Q: The target is a rhodanese-like domain-containing protein from Saprospirales.

Target sequence: MANKAEQCPVSRWQLLKGLLNNLSPEAFRQVIATQPGITVIDVRTAEEFAANHIDGAINIDYLALDFLDCIEKLDPQRTYLVYCRSGRRSVRAATLMRNGGFKAVYHLDGGYANWDGEIPLSS

Starting nanobody, numbered sequentially: QVQLVESGGGLVQAGGSLRLSCAASGYTLDNSVVGWFRQAPGKEREGVAAMVTPFDLPLYADSVKGRFTISRDKGKNTVYLQMDSLKPEDTATYYCAAGGWDDVDDLFEHWGQGTQVTVSS

In silico complex, binder last:
């Protein structure tokens, strides 16, 4: 007997994403433009970040051994914008931040890959 | 074989409480995302809560925050959903699902059969 719920497979990252705050690329740009000094976190690798990234973002590699240590140094009362290449790493990073007491963490829907079609993306 | 078995559903008056259990056998919930979903007749299935077990990390949909609590008993390999202040709109079949936290395949591999929750006004 098939135990799968209904007809469509369900992604674990889509469940986690659905429980988070998501912004379109347009909304992400608007927040950056209207709130100078907002912290944007690129959770991609250092190589990905060095190749291209959102201007002003800081790099905290989700895959690095010290990821949680770096996140724990941040002020959890501030607002953070978080992104990776496609959204999978940043959803997980935002999940960890939210449980760590961070009040306002927003995820870039579609990741840097969908940031805009005019800027080349690595990997 | 892997089984997830939900229990604890039933009929309850609005404002009441139920505790759902998701007991796993043949699969250890130690490095997992355990999700709770619900589906009312004629509606799409929706995610309600998640437990990221390596961190004991709960997440909730906005519609249930402050009313539902997800927790875990590692020794019994079981995840619980405590549902307080229940409303008629919480009426649904509740399903648990599990898969690895950082597997490359993001699909939930294991699903329970569901337990009915009915909240009368």
């Amino acid at each position: 007997m098939a135990n799968k719920a209904e007809q469509c497979p369900v992604s674990r990252w889509q469940l986690l994403k659905g429980l988070l705050n998501n912004l379109s690329p347009e909304a992400f740009r608007q927040v950056i433009a209207t709130q100078p000094g907002i912290t944007v976190i690129d959770v991609r690798t250092a190589e990905e970040f060095a190749a291209n990234h959102i201007d002003g973002a800081i790099n905290i590699d989700y895959l690095a051994l010290d990821f949680l240590d770096c996140i724990e140094k941040l002020d959890p009362q501030r607002t953070y914008l978080v992104y990776c290449r496609s959204g999978r790493r940043s959803v997980r990073a935002a999940t960890l931040m939210r449980n760590g007491g961070f009040k306002a963490v927003y995820h870039l829907d579609g990741g840097y890959a969908n940031w805009d079609g005019e800027i080349p993306l690595s990997s | 074989q892997v089984q997830l078995v939900e229990s604890g559903g039933g009929l309850v008056q609005a404002g009441g409480s139920l505790r759902l259990s998701c007991a796993a056998s043949g699969y250890t919930l130690d490095n997992s995302v355990v999700g709770w979903f619900r589906q009312a007749p004629g509606k799409e299935r929706e995610g309600v809560a998640a437990m990221v077990t390596p961190f004991d990390l709960p997440l909730y949909a906005d519609s249930v925050k402050g009313r539902f609590t997800i927790s875990r008993d590692k020794g019994k390999n079981t995840v619980y959903l405590q549902m307080d202040s229940l409303k008629p709109e919480d009426t649904a079949t509740y399903y648990c699902a599990a898969g690895g936290w950082d597997d490359v395949d993001d699909l939930f591999e294991h699903w329970g059969q569901g337990t009915q929750v009915t909240v009368s006004s």

All structures and binding effects here come from computer models, not measurements.

What does Val104Ile do in the nanobody's CDR3?

A: Val104 has no steady contact with the target. The mutation is predicted to boost binding greatly, so this candidate becomes the template. Ile104 packs against the target's Arg12, Trp13 and Arg92 and forms backbone hydrogen bonds with Arg12 and Trp13. The larger hydrophobic side chain probably helps seat the loop.

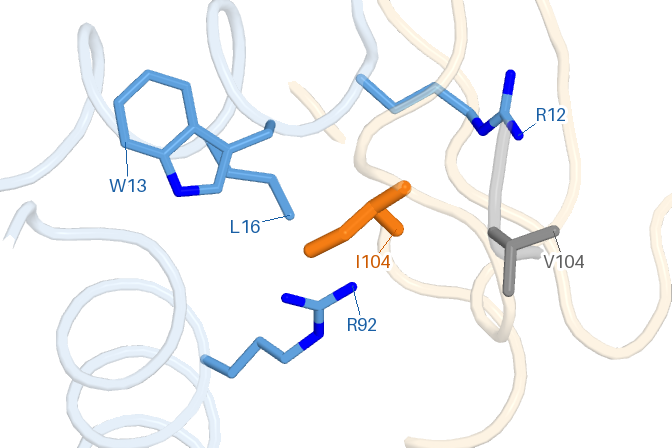
Val104Ile near target Arg12, Trp13, Leu16 and Arg92, with the old side chain gray, the new orange and target residues blue. Here and below, any dashes link polar atoms that lie close in one sampled model; only those that persist from model to model count as bonds in the text.

Q: What about Ile104Met?

A: Ile104 holds those contacts with target Arg12, Trp13 and Arg92. Predicted binding is essentially unchanged, and the template stays. Methionine keeps them and also reaches target Leu16, so branching seems unnecessary here.

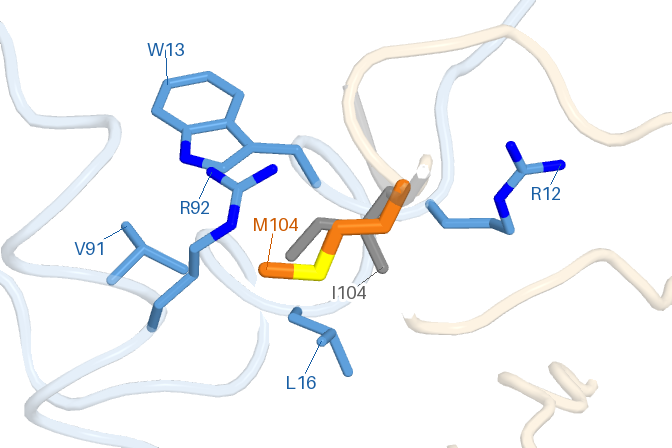
Ile104Met near target Arg12, Trp13, Leu16 and Arg92.

Q: And Phe55Ser, Asp103Pro and Asp105Leu together?

A: Phe55, in CDR2, rests on target Leu96 and Asn99. In CDR3, Asp103 forms a salt bridge with target Arg12, and Asp105 with Arg88 and Arg92. These mutations are predicted to diminish binding sharply. No reliable complex emerges, perhaps because aromatic packing and charge pairing disappear together.

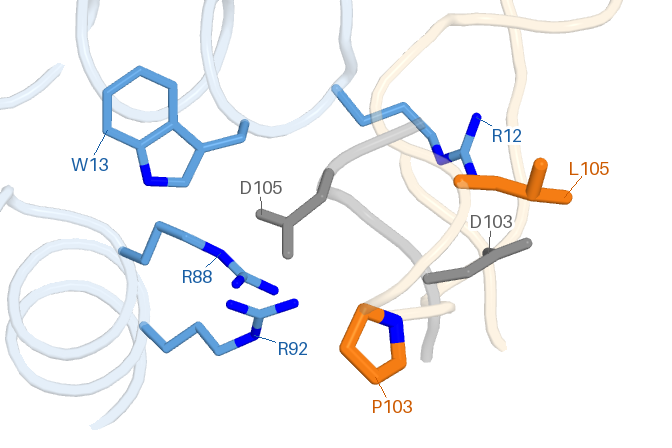
Asp105Leu and Asp103Pro overlaid on the template's pose near target Arg12, Arg88 and Arg92.

Q: How do Trp101Phe, Ile104Ser and Leu107Asp fare?

A: In CDR3, Trp101 touches target Leu16 and Thr95, Ile104 touches Arg12, Trp13 and Arg92, and Leu107 lies along Pro9, Val10 and Ser11. The models predict greatly diminished binding. Phe101 shifts to target Arg92, Ser104 retains only Trp13, and Asp107 packs only against Pro9. Reduced hydrophobic contact may be responsible, though no mutation can be singled out.

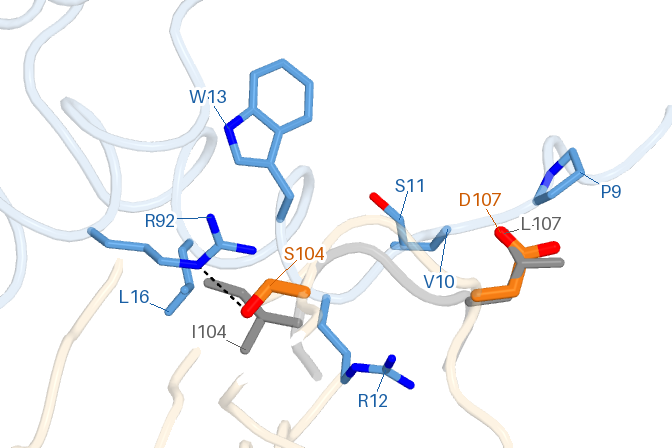
Ile104Ser and Leu107Asp near target Pro9, Val10, Arg12 and Trp13.

Q: What follows from Phe55Lys, Ile104Leu and Asp105Asn?

A: Phe55 covers target Leu96 and Asn99, Ile104 sits against Arg12, Trp13 and Arg92, and Asp105 pairs with Arg88 and Arg92. This candidate is predicted to diminish binding. Lys55 only grazes target Asn99, Leu104 loses steady contact, and Asn105 trades the salt bridges for a hydrogen bond involving the backbone with Arg12. Any of these could contribute.

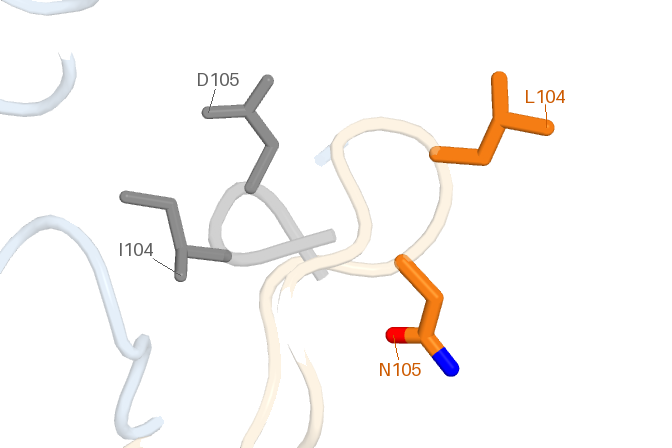
Ile104Leu and Asp105Asn, with the template overlaid on the new pose and no target residue close enough to draw.

Q: What about Phe55Leu, Asp106Tyr and Phe108Leu?

A: Phe55 meets target Leu96 and Asn99. In CDR3, Asp106 bonds to target Arg12 through the backbone, while Phe108 contacts Val10, Ser11, Arg12 and Leu15. The combination is predicted to diminish binding greatly. The replacements keep the same partners, so their contacts don't explain it. Nearby, Asp103 and Ile104 lose bonds to target Arg12, suggesting a disturbed loop.

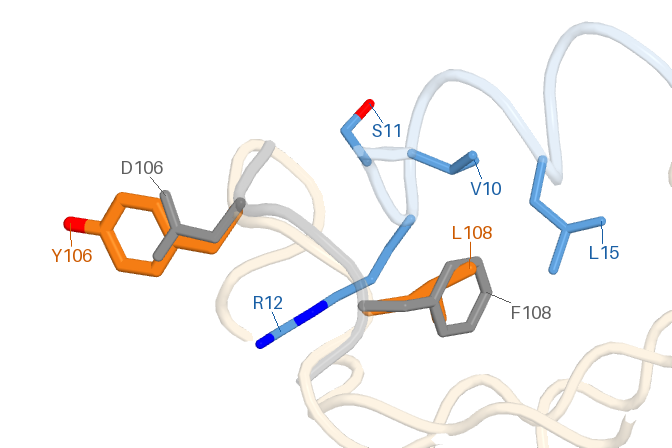
Phe108Leu and Asp106Tyr near target Val10, Ser11, Arg12 and Leu15.

Q: And Gly100Tyr, Ile104His and Phe108Trp?

A: Gly100, in CDR3, hydrogen-bonds to target Arg12 through its backbone. Ile104 packs against Arg12, Trp13 and Arg92, and Phe108 pairs backbones with Val10. Binding is predicted to diminish steeply. Tyr100 keeps its bond, but His104 moves to target Arg88, and Trp108 loses the backbone pairing and packing with Val10, though it still hydrogen-bonds there. The new rings may together displace the loop.

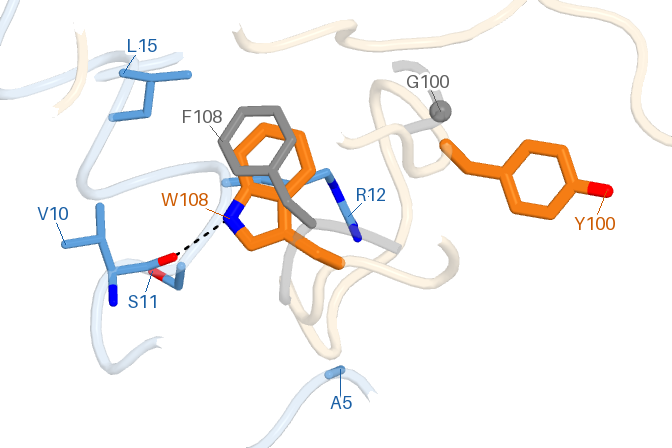
Phe108Trp and Gly100Tyr near target Val10, Ser11, Arg12 and Leu15.

Q: What does Phe108Gly do alone?

A: Phe108 nestles among target Val10, Ser11, Arg12 and Leu15. Removing its ring is predicted to diminish binding severely. The models find no convincing pose, probably because glycine leaves a hydrophobic gap and loosens the backbone.

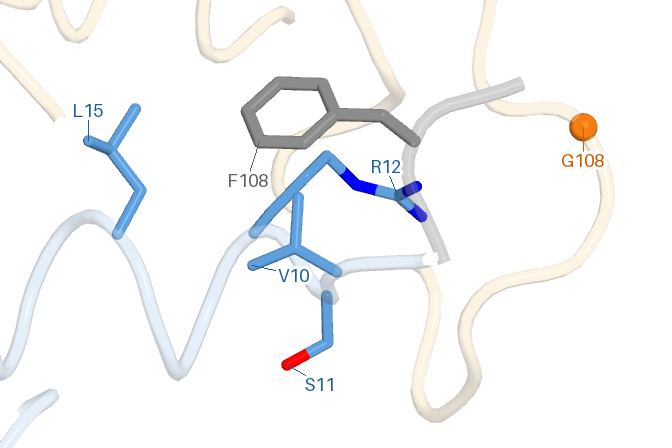
Phe108Gly overlaid on the template's pose near target Val10, Ser11, Arg12 and Leu15.

Q: And Gly99Trp?

A: Gly99, in CDR3, only brushes target Arg12. Tryptophan is predicted to diminish binding greatly. No dependable pose results, so the position may lack room for a ring or need glycine's flexibility.

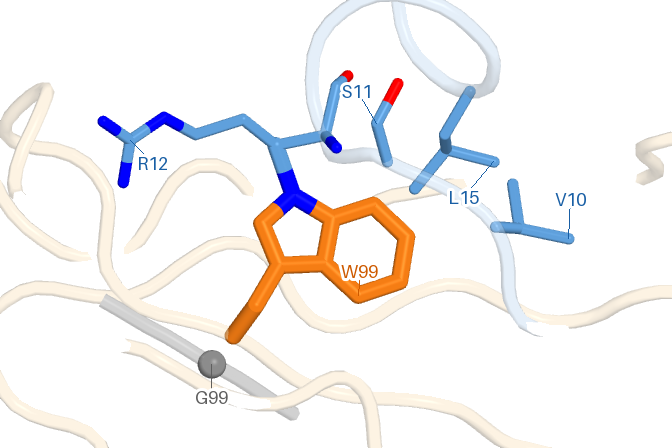
Gly99Trp near target Val10, Ser11, Arg12 and Leu15.

Q: What happens with Gly99Leu, Asp106Gly and Glu109Asp?

A: Gly99 and Glu109, both in CDR3, hardly contact target Arg12, while Asp106 bonds to it through the backbone. Here the prediction is sharply diminished binding. The complex cannot be placed reliably, which fits crowding at 99, although the other mutations may matter too.

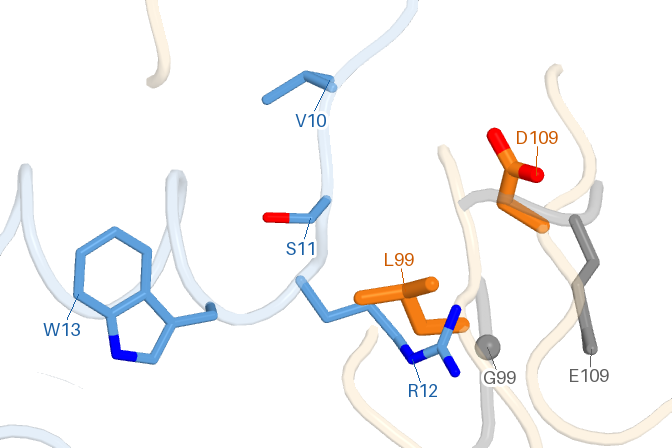
Gly99Leu and Glu109Asp overlaid on the template's pose near target Val10, Ser11, Arg12 and Trp13.

Q: What about Leu59Lys in CDR2?

A: Leu59 leans on target Leu19. Lysine is predicted to diminish binding greatly. No credible pose remains, plausibly because a positive charge suits neither that leucine nor the target's nearby Arg98.

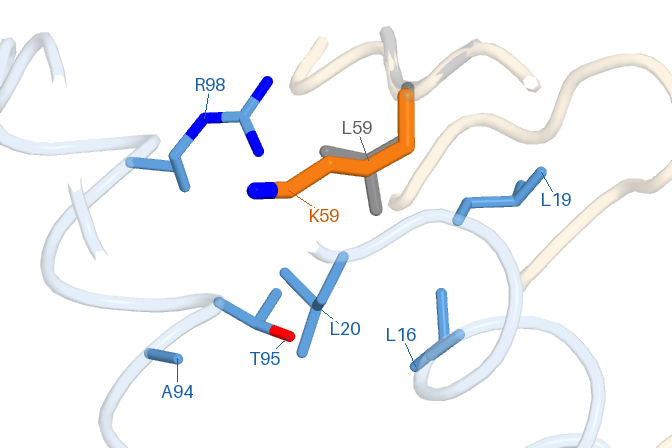
Leu59Lys overlaid on the template's pose near target Leu19, Leu20 and Arg98.

Q: And Leu57Phe?

A: Leu57, also in CDR2, lies against target Thr95, Arg98 and Asn99. The models predict about the same binding, so the Ile104 template remains. Phenylalanine touches the same residues, suggesting that this helix surface accepts either hydrophobic shape.

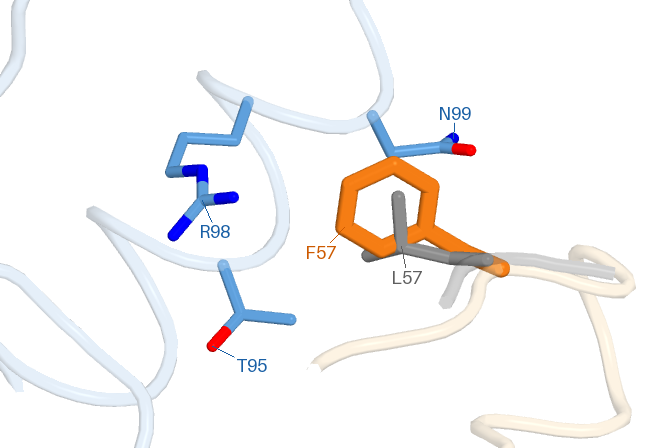
Leu57Phe near target Thr95, Arg98 and Asn99.

Q: How do Phe55Tyr, Leu57Ile and Leu107Asp fare?

A: Phe55 contacts target Leu96 and Asn99, Leu57 contacts Thr95, Arg98 and Asn99, and Leu107 runs along Pro9, Val10 and Ser11. Together they are predicted to boost binding, and all enter the template. Tyr55 and Ile57 both touch target Leu96, while Asp107 keeps Pro9, Val10 and a backbone bond to Arg12. Binder Trp101 gains target Arg92 and Leu96, and Leu59 gains Leu20. Better overall packing may explain it. Asp107 also appears in an earlier losing candidate, so its own effect is unclear.

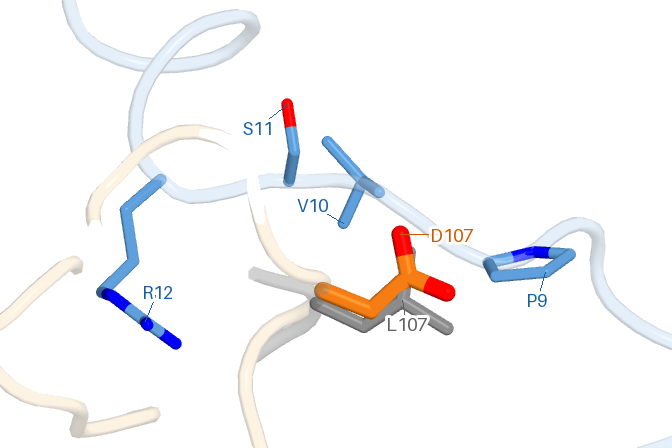
Leu107Asp near target Pro9, Val10, Ser11 and Arg12.

Q: What about Ile57Phe, Gly100Arg and Asp103Glu?

A: Ile57 touches target Thr95, Leu96 and Asn99. Gly100 and Asp103 have backbone bonds to target Arg12, with Asp103 also forming a salt bridge. This set is predicted to boost binding and becomes the template. Phe57 exchanges target Leu96 for Arg98, and Arg100 keeps the backbone bond. Glu103 keeps the salt bridge and, like Trp101, gains a backbone bond with target Arg92. These additions may outweigh Ile104 losing Arg12, but the credit cannot be divided.

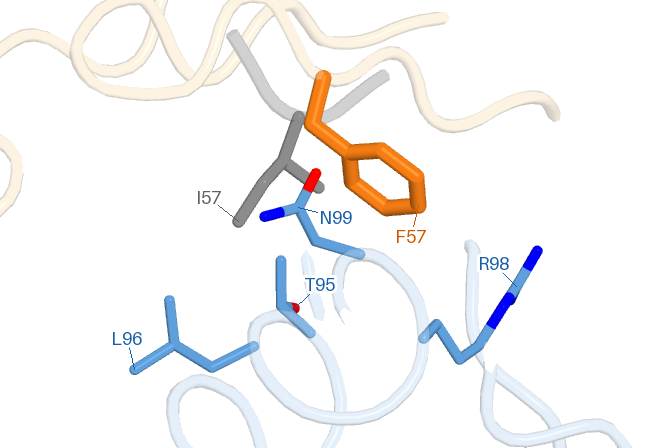
Ile57Phe near target Thr95, Leu96, Arg98 and Asn99.

Q: And Phe57Lys, Asp106Asn and Phe108Leu?

A: Phe57 covers target Thr95, Arg98 and Asn99, Asp106 now has a salt bridge to Arg12, and Phe108 contacts Val10, Ser11, Arg12 and Leu15. Binding is predicted to diminish greatly. There is no trustworthy pose; repulsion from target Arg98, the lost acid and the lost rings are all possible causes.

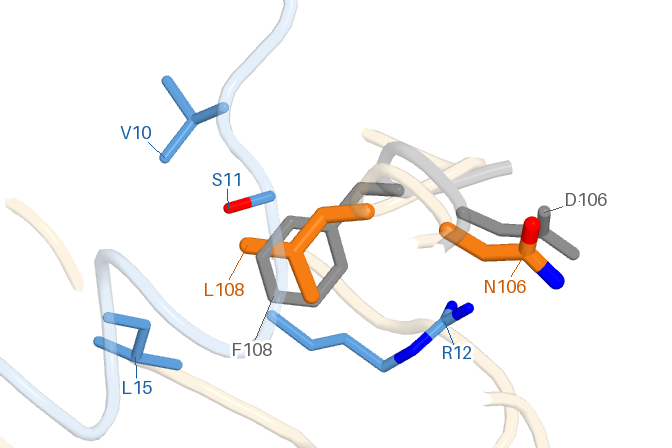
Phe108Leu and Asp106Asn near target Val10, Ser11, Arg12 and Leu15.

Q: What do Phe57His, Leu59Trp and Arg100Thr do?

A: Phe57 rests on target Thr95, Arg98 and Asn99, Leu59 on Leu19, and Arg100 has its backbone bond to Arg12. They are predicted to diminish binding heavily. The models settle on no clear arrangement, perhaps because histidine is too polar or tryptophan too bulky.

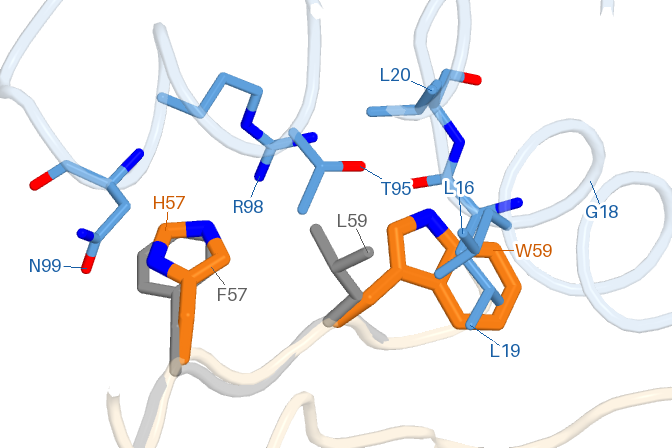
Leu59Trp and Phe57His overlaid on the template's pose near target Leu19, Thr95, Arg98 and Asn99.

Q: Which design is best overall?

A: The template carrying Phe55Tyr, Leu57Phe, Gly100Arg, Asp103Glu, Val104Ile and Leu107Asp, which is predicted to bind far better than the starting nanobody.

Final sequence: QVQLVESGGGLVQAGGSLRLSCAASGYTLDNSVVGWFRQAPGKEREGVAAMVTPYDFPLYADSVKGRFTISRDKGKNTVYLQMDSLKPEDTATYYCAAGRWDEIDDDFEHWGQGTQVTVSS

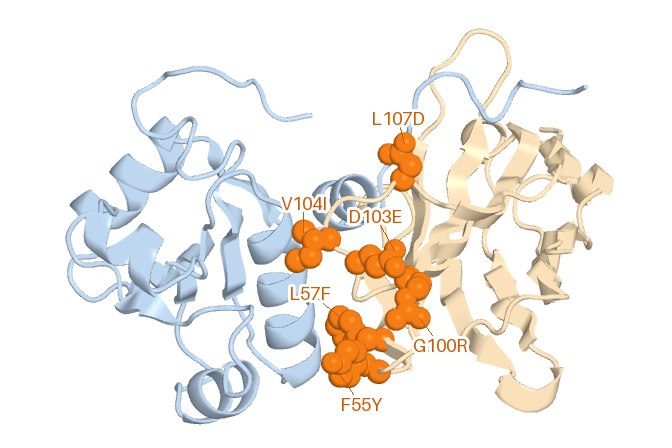
The final complex, with the target pale blue, the binder pale orange and mutated side chains as orange spheres.

Q: What does this target want from a binder?

A: The predictions favor a CDR3 that surrounds target Arg12 with backbone hydrogen bonds and offers acids at 103, 105 and 106 to Arg12 and Arg88. They favor Phe108 against target Val10 and Leu15, supported by framework Phe37 and Trp111, and Trp101 against Leu16 and the Arg92 helix. Position 104 does best with isoleucine or methionine.

In CDR2, they favor an aromatic at 55 against target Leu96, a hydrophobic residue at 57 along Thr95 and Asn99, and leucine at 59 against Leu19.

The clearest things to avoid, each tested alone, are glycine at 108, tryptophan at 99 and lysine at 59. Removing the acids or putting lysine at 55 or 57 also looks unfavorable, though that evidence comes only from combined mutations.